Side-chain replacements in a nanobody against a winged helix-turn-helix regulator

A glutamate projects from a helix of the target and pairs with two arginines of the starting nanobody at once. Around it lie two aspartates, a histidine and a few hydrophobic side chains. The target is a winged helix-turn-helix transcriptional regulator from Hyphomonadaceae. All structures and effects on binding described here are computed predictions, not laboratory measurements.

Target sequence: MNDENAALSFAALGHSSRVAILRLLVQAGDDGLSVTEMRDHLNMPATTFGHHLKAMAEAGLVTQARQGRSLISRADYGALQGLIGFLMEDCCRGVLTSRLEPELETS

Starting nanobody: QVQLVESGGGLVQAEGSLRLSCLVSGDVSNYLLMGWYRQAPGKQREFVARITSKGTTRYADSVRGRFTISKDNSKKTLYLQMGSLQPEDTAVYYCRLVDGGQYWGQGTQVTVSS

Folding the sequences together gives this model.
Amino acid sequence: MNDENAALSFAALGHSSRVAILRLLVQAGDDGLSVTEMRDHLNMPATTFGHHLKAMAEAGLVTQARQGRSLISRADYGALQGLIGFLMEDCCRGVLTSRLEPELETS
Amino acid sequence: QVQLVESGGGLVQAEGSLRLSCLVSGDVSNYLLMGWYRQAPGKQREFVARITSKGTTRYADSVRGRFTISKDNSKKTLYLQMGSLQPEDTAVYYCRLVDGGQYWGQGTQVTVSS
């Protein structure tokens, strides 16, 4: 993960409908959701939904696979964990250390 | 705290029928979906059927035409009507609910004798 790839992921999530889709997929877990299942919950027009889902898949946030007669979408948990981990890498090093740096124990 | 309790499993002869029930307890007023999964000995857990809050259903190809999923929101109960049962339907059947998290029941055994 680098700054450019992270920025692309956040840009893809810069729409309330895409955040909603992603949250549904996260809730569904590894089983994922079909297009109809997501649209039933989101009450979103098919063309609008398709546009958002395609953009999220191109950004690597969603994967799709056929299961039986359905095309199932899943959140890419590795990508999401990587994105969050990248942002939080070295989290609070300066700020948290300053607030939690009471006295040094004898070495 | 959400809890799922399955019932209605048992032993049945081939071509027989069973109706599974899943009672949902707790606050689940705005769920995403409910469903049934099964796991036969030595196999991975597999999807059987699921239903959205609006009533859209989806079935595994192996059970389409033989099983019917339904729900009664007022009773907080999910059902699976299983017909034309075959020995290969033998498995532990699990109820699943997705509502801000993932919830699974303990499972109910269905055994189909030939």
């Amino acid at each position: 993960m680098n700054d450019e790839n992270a920025a692309l992921s956040f840009a893809a999530l810069g729409h309330s409908s895409r955040v909603a889709i992603l949250r549904l997929l996260v809730q569904a877990g590894d089983d994922g959701l079909s297009v109809t299942e997501m649209r039933d919950h989101l009450n979103m027009p098919a063309t609008t939904f398709g546009h958002h889902l395609k953009a999220m898949a191109e950004a690597g946030l969603v994967t799709q696979a056929r299961q039986g007669r359905s095309l199932i979408s899943r959140a890419d948990y590795g990508a999401l964990q990587g994105l969050i981990g990248f942002l939080m890498e070295d989290c609070c090093r300066g700020v948290l250390t300053s607030r939690l740096e009471p006295e040094l124990e004898t070495s | 705290q959400v809890q799922l309790v399955e019932s209605g499993g048992g032993l049945v002869q081939a071509e027989g029928s069973l109706r599974l029930s899943c009672l949902v307890s707790g606050d689940v007023s705005n769920y995403l979906l409910m469903g049934w999964y099964r796991q036969a000995p030595g196999k991975q857990r597999e999807f059987v059927a699921r239903i959205t809050s609006k009533g859209t259903t989806r079935y595994a190809d192996s059970v389409r035409g033989r099983f019917t999923i339904s729900k009664d929101n007022s009773k907080k109960t999910l059902y699976l009507q299983m017909g034309s049962l075959q020995p290969e339907d033998t498995a532990v059947y699990y109820c699943r609910l997705v509502d801000g998290g993932q919830y699974w029941g303990q499972g109910t055994q269905v055994t189909v004798s030939s």

Residues are numbered sequentially along each chain, not by an antibody scheme. Each mutant is made from, and compared with, the current lead, which at first is the starting nanobody.

1. T56S/R58E is likely to be neutral for binding the target, relative to the current lead. In the binder's CDR2, Ser56 keeps threonine's hydrogen bond to target Asp40 but loses its contact with target Thr36. Arg58 forms a salt bridge with target Glu37 and rests against target Ile72, whereas Glu58 puts a negative charge beside Glu37 and hydrogen-bonds to target Ser70. Gains and losses may cancel, and neither replacement is kept.

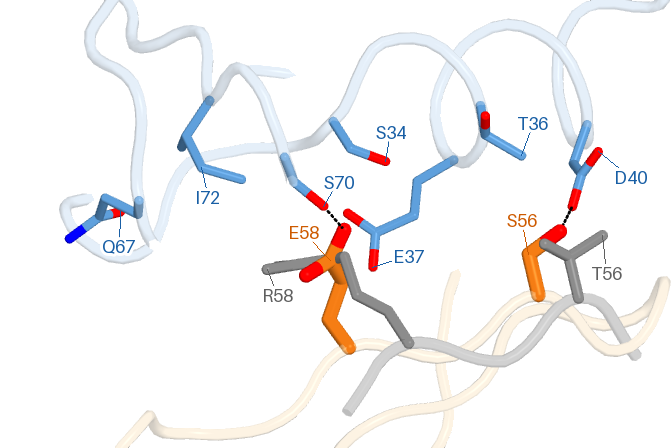
R58E and T56S near target Glu37, Asp40, Ser70 and Ile72, with old side chains in gray, new ones in orange and target residues in blue. Dashes in these pictures mark polar contacts in a single prediction; the text counts only contacts that most of the models share.

2. Here T56D is examined, and predicted binding is greatly diminished by it. Binder Thr56 touches target Thr36 and hydrogen-bonds to target Asp40, but the mutant cannot be placed reliably on the target. Aspartate replaces a hydrogen-bond donor with a negative charge, which Asp40 probably repels. The lead is unchanged.

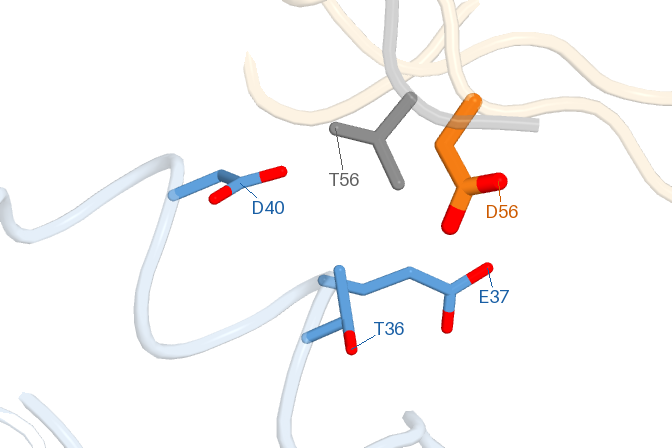
T56D beside target Thr36, Glu37 and Asp40.

3. If the binder undergoes T52E/Q102Y, its complex with the target is expected to form far less readily. Thr52 in CDR2 lies against target Glu37 and Asp40 and hydrogen-bonds to the latter, while Gln102 in CDR3 only grazes target residues 26 to 29. No dependable binding geometry emerges, and the pair is dropped. A glutamate between two acids is a plausible cause, although the tyrosine may contribute.

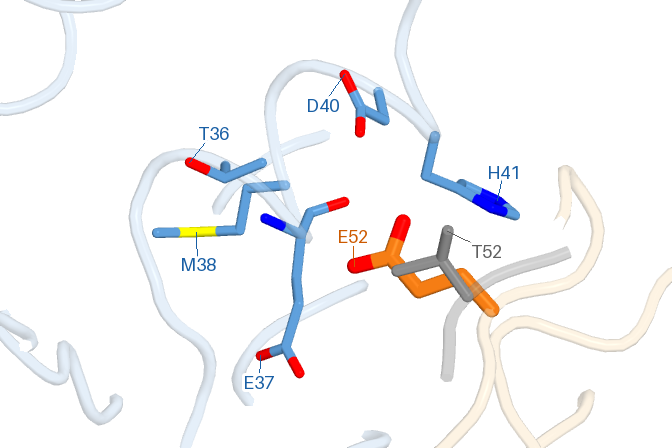
T52E with target Thr36, Glu37, Asp40 and His41.

4. With R50E in place, the target is predicted to be engaged far worse than by the current lead. Arg50 in CDR2 forms a salt bridge with target Glu37 and a hydrogen bond to the backbone of target Gly32. The mutant's placement is uncertain, but reversing the charge presumably removes both bonds and adds repulsion. Arg50 stays.

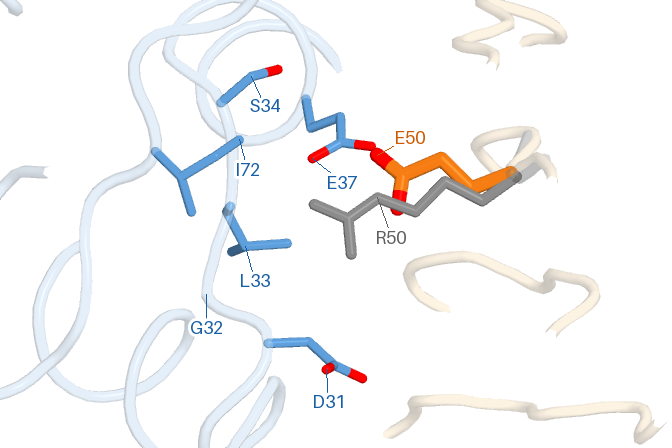
R50E overlaid on the earlier pose, near target Asp31, Gly32 and Glu37.

5. L32R is likely to leave binding about where it is in the current lead. Leu32 in CDR1 nestles against target Leu24, Leu33 and His41, while arginine merely brushes His41. Elsewhere, binder Leu33 and Arg50 gain contact with target Leu33, and binder Phe47 with target Asp31, although binder Arg96 loses its salt bridge to Asp31. This rearrangement may compensate for the missing leucine. The replacement is not adopted.

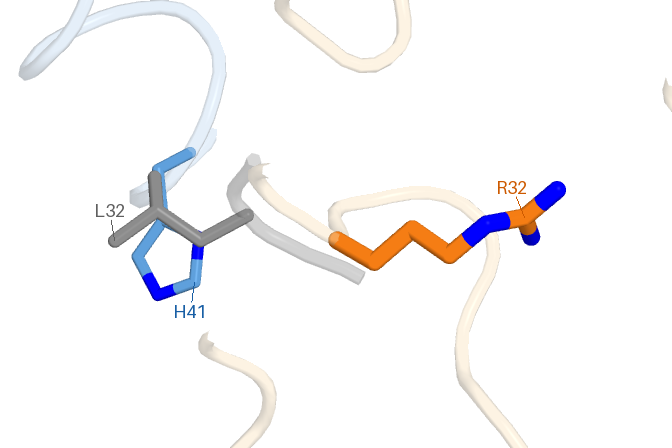
L32R beside target His41, with the old binder overlaid on the new pose.

6. The replacement examined here is L33R, and modelled binding is sharply diminished by it. Leu33 in the binder's CDR1 makes only glancing contact with the target's own Leu33, and the mutant finds no reliable fit. So slight a contact does not explain the loss, though a long, charged side chain may be hard to accommodate here. The leucine is retained.

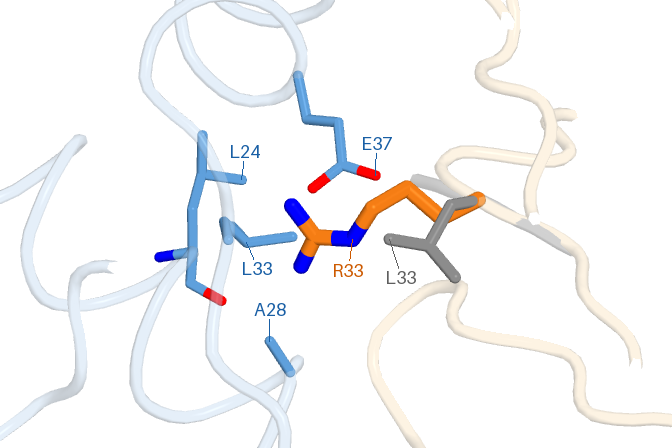
L33R overlaid on the earlier pose, with target Leu24, Ala28, Leu33 and Glu37.

7. If the binder undergoes T56S/V98L, the complex is predicted to form more readily. Binder Ser56 again keeps the hydrogen bond to target Asp40 and gives up target Thr36. In CDR3, Val98 touches target Gln27, and the longer Leu98 reaches target Ala28 too. Binder Leu33 also settles against target Glu37. The added packing may account for the gain, but neither replacement is tested alone. Both enter the new lead.

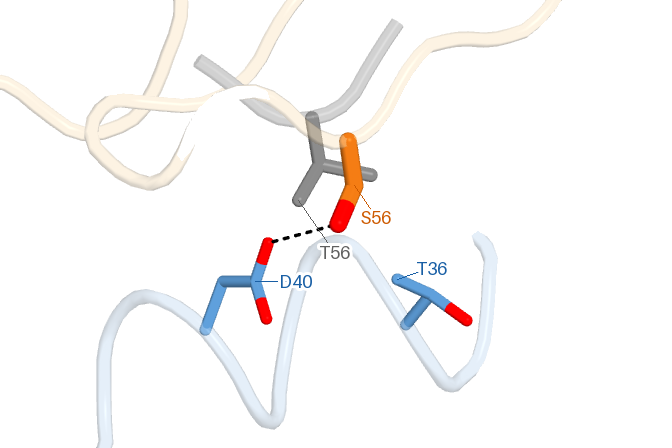
T56S next to target Thr36 and Asp40.

8. With T52Y/S56H in place, the target is expected to be engaged far worse than by the current lead. Binder Thr52 and Ser56 each offer a small hydroxyl-bearing side chain to target Asp40. With rings at both positions, the nanobody has no trustworthy placement. Crowding around Asp40 is a reasonable inference, though the blame cannot be divided. Neither replacement is kept.

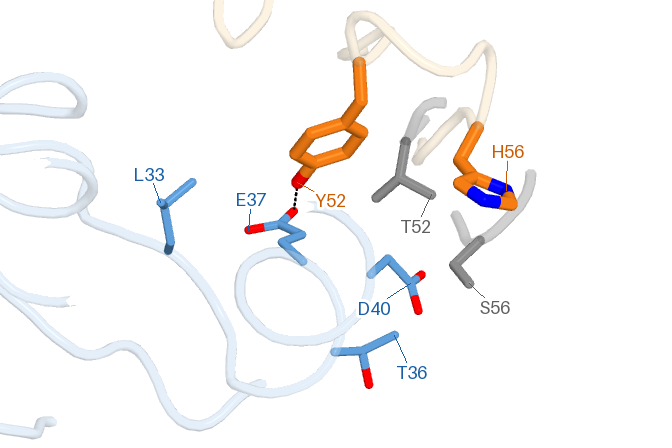
T52Y and S56H with target Thr36, Glu37 and Asp40.

9. T52N is likely to be strongly detrimental to binding, relative to the current lead. Binder Asn52 still hydrogen-bonds to target Asp40, but it lacks threonine's close packing against target Glu37 and Asp40. This single replacement suggests that the hydrogen bond is not enough, and that threonine's compact, branched shape matters too. Thr52 stays.

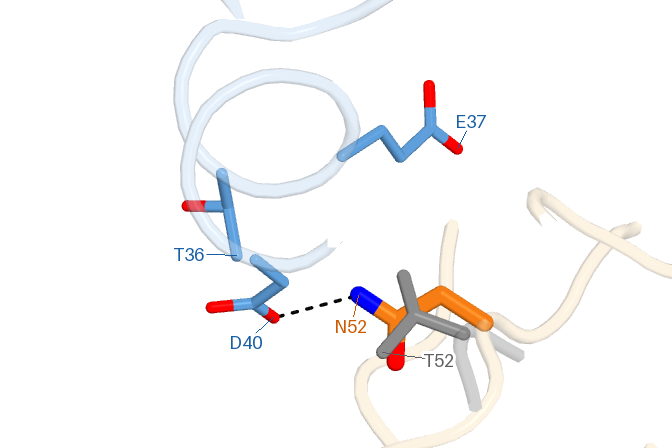
T52N beside target Thr36, Glu37 and Asp40.

10. Here R58M is examined, and predicted binding is enhanced by it. Binder Met58 keeps the contact with target Ile72 while giving up the salt bridge to target Glu37, and binder Gln102 loses a hydrogen bond to the backbone of target Gln27. Binder Leu33 gains contact with target Leu33. A flexible, nonpolar side chain may suit Ile72 better, especially as binder Arg50 already supplies a countercharge for Glu37. Met58 joins the lead.

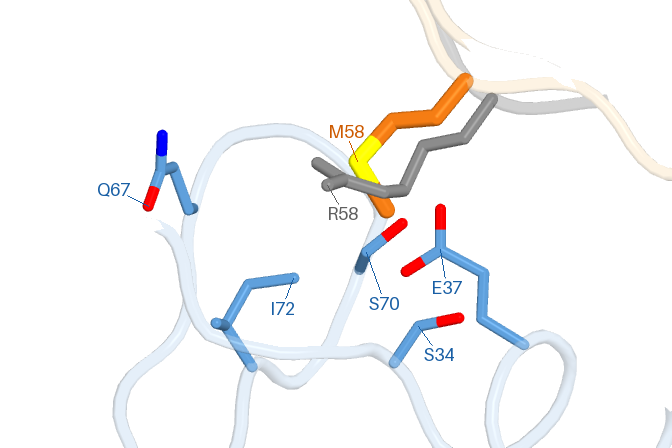
R58M among target Ser34, Glu37, Ser70 and Ile72.

11. If the binder undergoes Y31H/L32F, the complex is expected to form much less readily. CDR1 position 31 only skims target His41, whether as tyrosine or histidine. Phe32 also just skims it, losing leucine's packing against target Leu24, Leu33 and His41. Some contacts appear elsewhere, but the binder's framework Tyr37 loses its hydrogen bond to target Asp31. The rigid phenyl ring may shift the interface, though its effect is not isolated. The lead is unchanged.

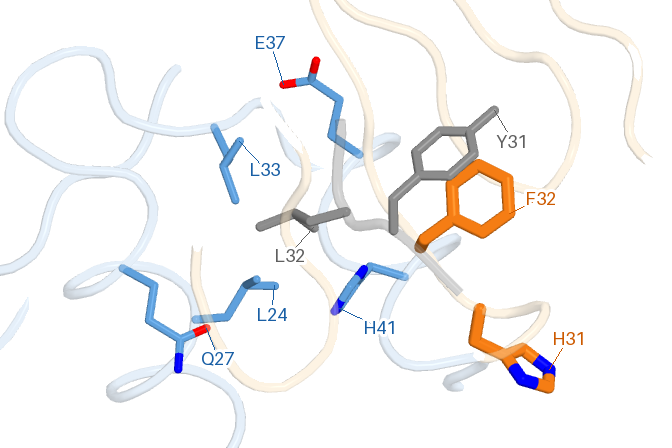
L32F and Y31H near target Leu24, Leu33 and His41.

12. With L32V/S53H in place, the target is predicted to be engaged better than by the current lead. Binder Val32 holds on to target Leu24 and His41 but no longer reaches target Leu33. Position 53 in CDR2 has no lasting target contact before or after. In CDR3, Arg96 and Gln102 gain hydrogen bonds to the backbone of target Ala28, and Arg96 closes against target Asp31. The pair may let CDR3 seat more snugly, and both replacements are carried forward.

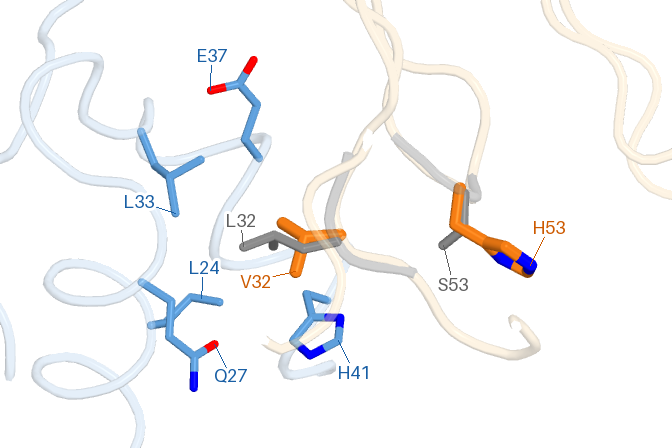
L32V and S53H with target Leu24, Gln27, Leu33 and His41.

13. V32Y/G101N is likely to be highly detrimental to binding. Binder Tyr32 touches target Leu24 and His41 just as valine does, while Asn101 in CDR3 loses glycine's faint contact with target Gln27. Binder Arg50 and Arg96 lose their packing against target Glu37 and Asp31, respectively, and binder Gln102 loses its bond to target Ala28. Either the larger ring or the loss of a flexible glycine could disturb the fit. Both replacements are discarded.

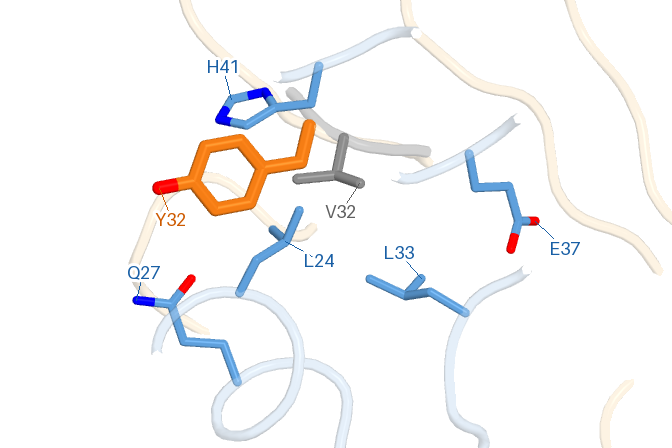
V32Y beside target Leu24, Leu33 and His41.

14. Here V32P/D99W is examined, and computed binding is greatly diminished. Binder Pro32 loses valine's contact with target Leu24 and scarcely reaches target His41. In CDR3, Asp99 has no stable partner, whereas Trp99 lies against His41. Meanwhile binder Arg50 and Arg96 again lose packing, and Arg96 loses its bond to target Ala28. The new aromatic contact apparently cannot make up for these losses, and the lead stands.

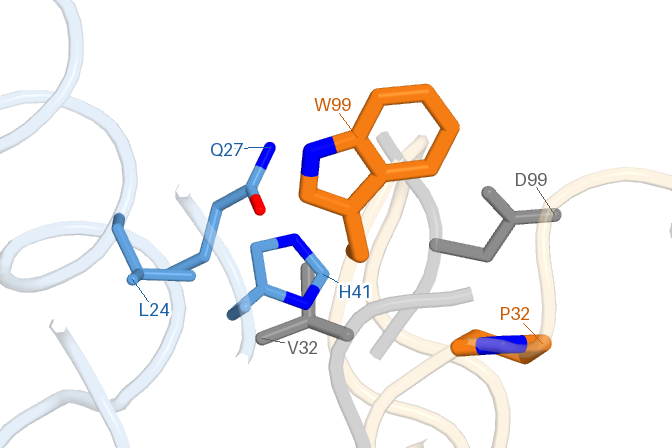
V32P and D99W with target Leu24, Gln27 and His41, the old binder overlaid on the new pose.

15. If the binder undergoes K54Y, the complex is predicted to form far less readily. Lys54 in CDR2 lies along target Asp40 and hydrogen-bonds to target Asn43. Tyrosine touches Asp40 and target His41 but loses that bond, and binder Val32, Tyr37 and Arg50 each lose some packing. Removing a positive charge near an acidic surface, while adding bulk beside His41, probably explains the result. Lys54 stays.

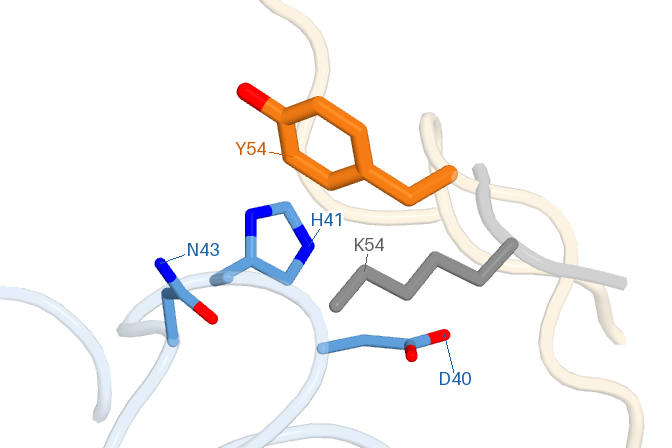
K54Y next to target Asp40, His41 and Asn43.

16. With S56V in place, modelled engagement of the target is worse than with the current lead. Binder Val56 touches target Thr36, as the original threonine does, but has no hydroxyl for target Asp40. Binder Leu33 and Thr52 also lose packing against target Glu37 and Asp40, respectively. At this position the hydrogen bond seems to be worth more than the nonpolar contact, and Ser56 is retained.

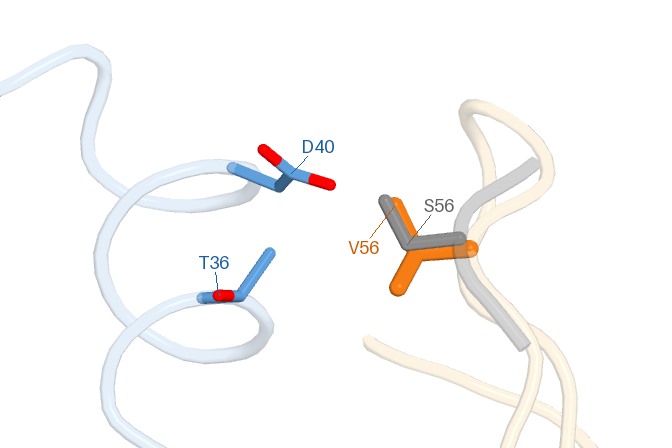
V56 from the S56V replacement, with the old serine and target Thr36 and Asp40.

17. V32L/H53D is likely to be very detrimental to binding, relative to the current lead. Binder Leu32 regains target Leu33, but the CDR3 contacts gained in mutant 12 disappear. Binder Asp53, like histidine, has no persistent target contact. Since leucine is present in earlier leads, suspicion falls partly on the added negative charge near an acidic site, but the two effects are not separated. Neither replacement is kept.

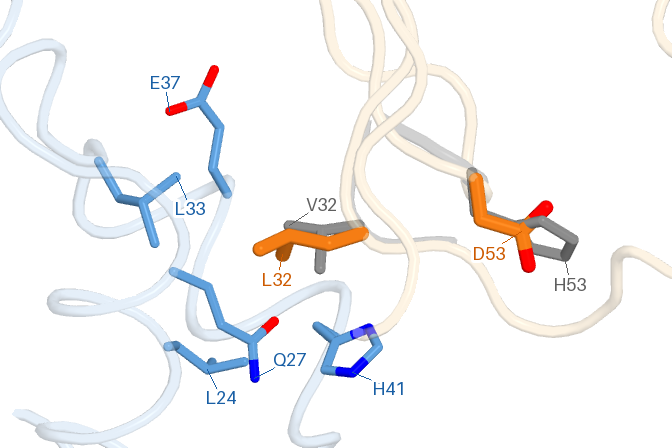
V32L and H53D with target Leu24, Leu33, Glu37 and His41.

18. Here L33N/R96E is examined, and predicted binding is severely diminished. Binder Leu33 rests against target Glu37, while Arg96 in CDR3 forms a salt bridge with target Asp31 and hydrogen-bonds to the backbone of target Ala28. The mutant cannot be positioned with any certainty. Repulsion between Glu96 and Asp31 is a plausible cause, although losing the leucine may also matter. The pair is dropped.

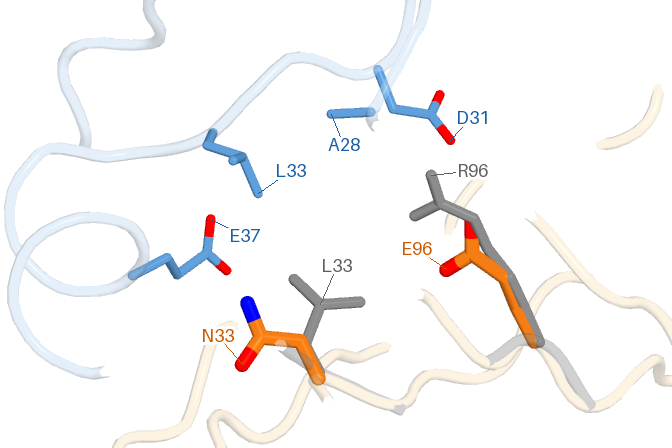
L33N and R96E overlaid on the earlier pose, with target Ala28, Asp31, Leu33 and Glu37.

The best design overall is mutant 12, which carries L32V/S53H/T56S/R58M/V98L relative to the start. It is predicted to bind far better than the starting nanobody, and its interface is modelled with confidence.

Final sequence: QVQLVESGGGLVQAEGSLRLSCLVSGDVSNYVLMGWYRQAPGKQREFVARITHKGSTMYADSVRGRFTISKDNSKKTLYLQMGSLQPEDTAVYYCRLLDGGQYWGQGTQVTVSS

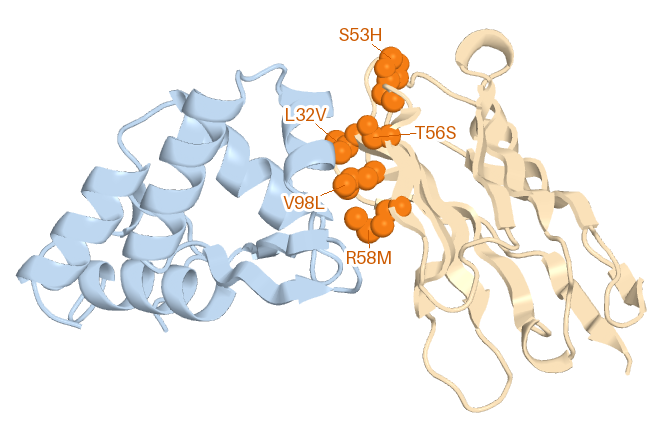
The whole final complex, with the target in pale blue, the binder in pale orange and the side chains that differ from the start as orange spheres.

The predictions favor a binder that meets the target's Asp31, Glu37 and Asp40 with positive charges and hydrogen-bond donors. Binder Arg50 pairs with Glu37, binder Arg96 and Tyr37 hold Asp31, and binder Thr52, Lys54 and Ser56 surround Asp40. Position 52 appears to need threonine's shape as well as its hydroxyl, and position 56 a small hydroxyl-bearing side chain.

Around this polar core, the predictions favor nonpolar side chains of moderate size: binder Met58 against target Ile72, binder Leu98 against target Gln27 and Ala28, and a retained leucine at binder position 33. Binder Val32, against target Leu24 and His41, is favored together with His53, although position 32 also tolerates arginine in the starting design.

The predictions argue against acidic residues at binder positions 50 and 56, and probably at 52, 53 and 96, where they appear only in double mutants. They also disfavor arginine at 33, tyrosine at 54 and, again from double mutants alone, rings at 32, 52 and 56.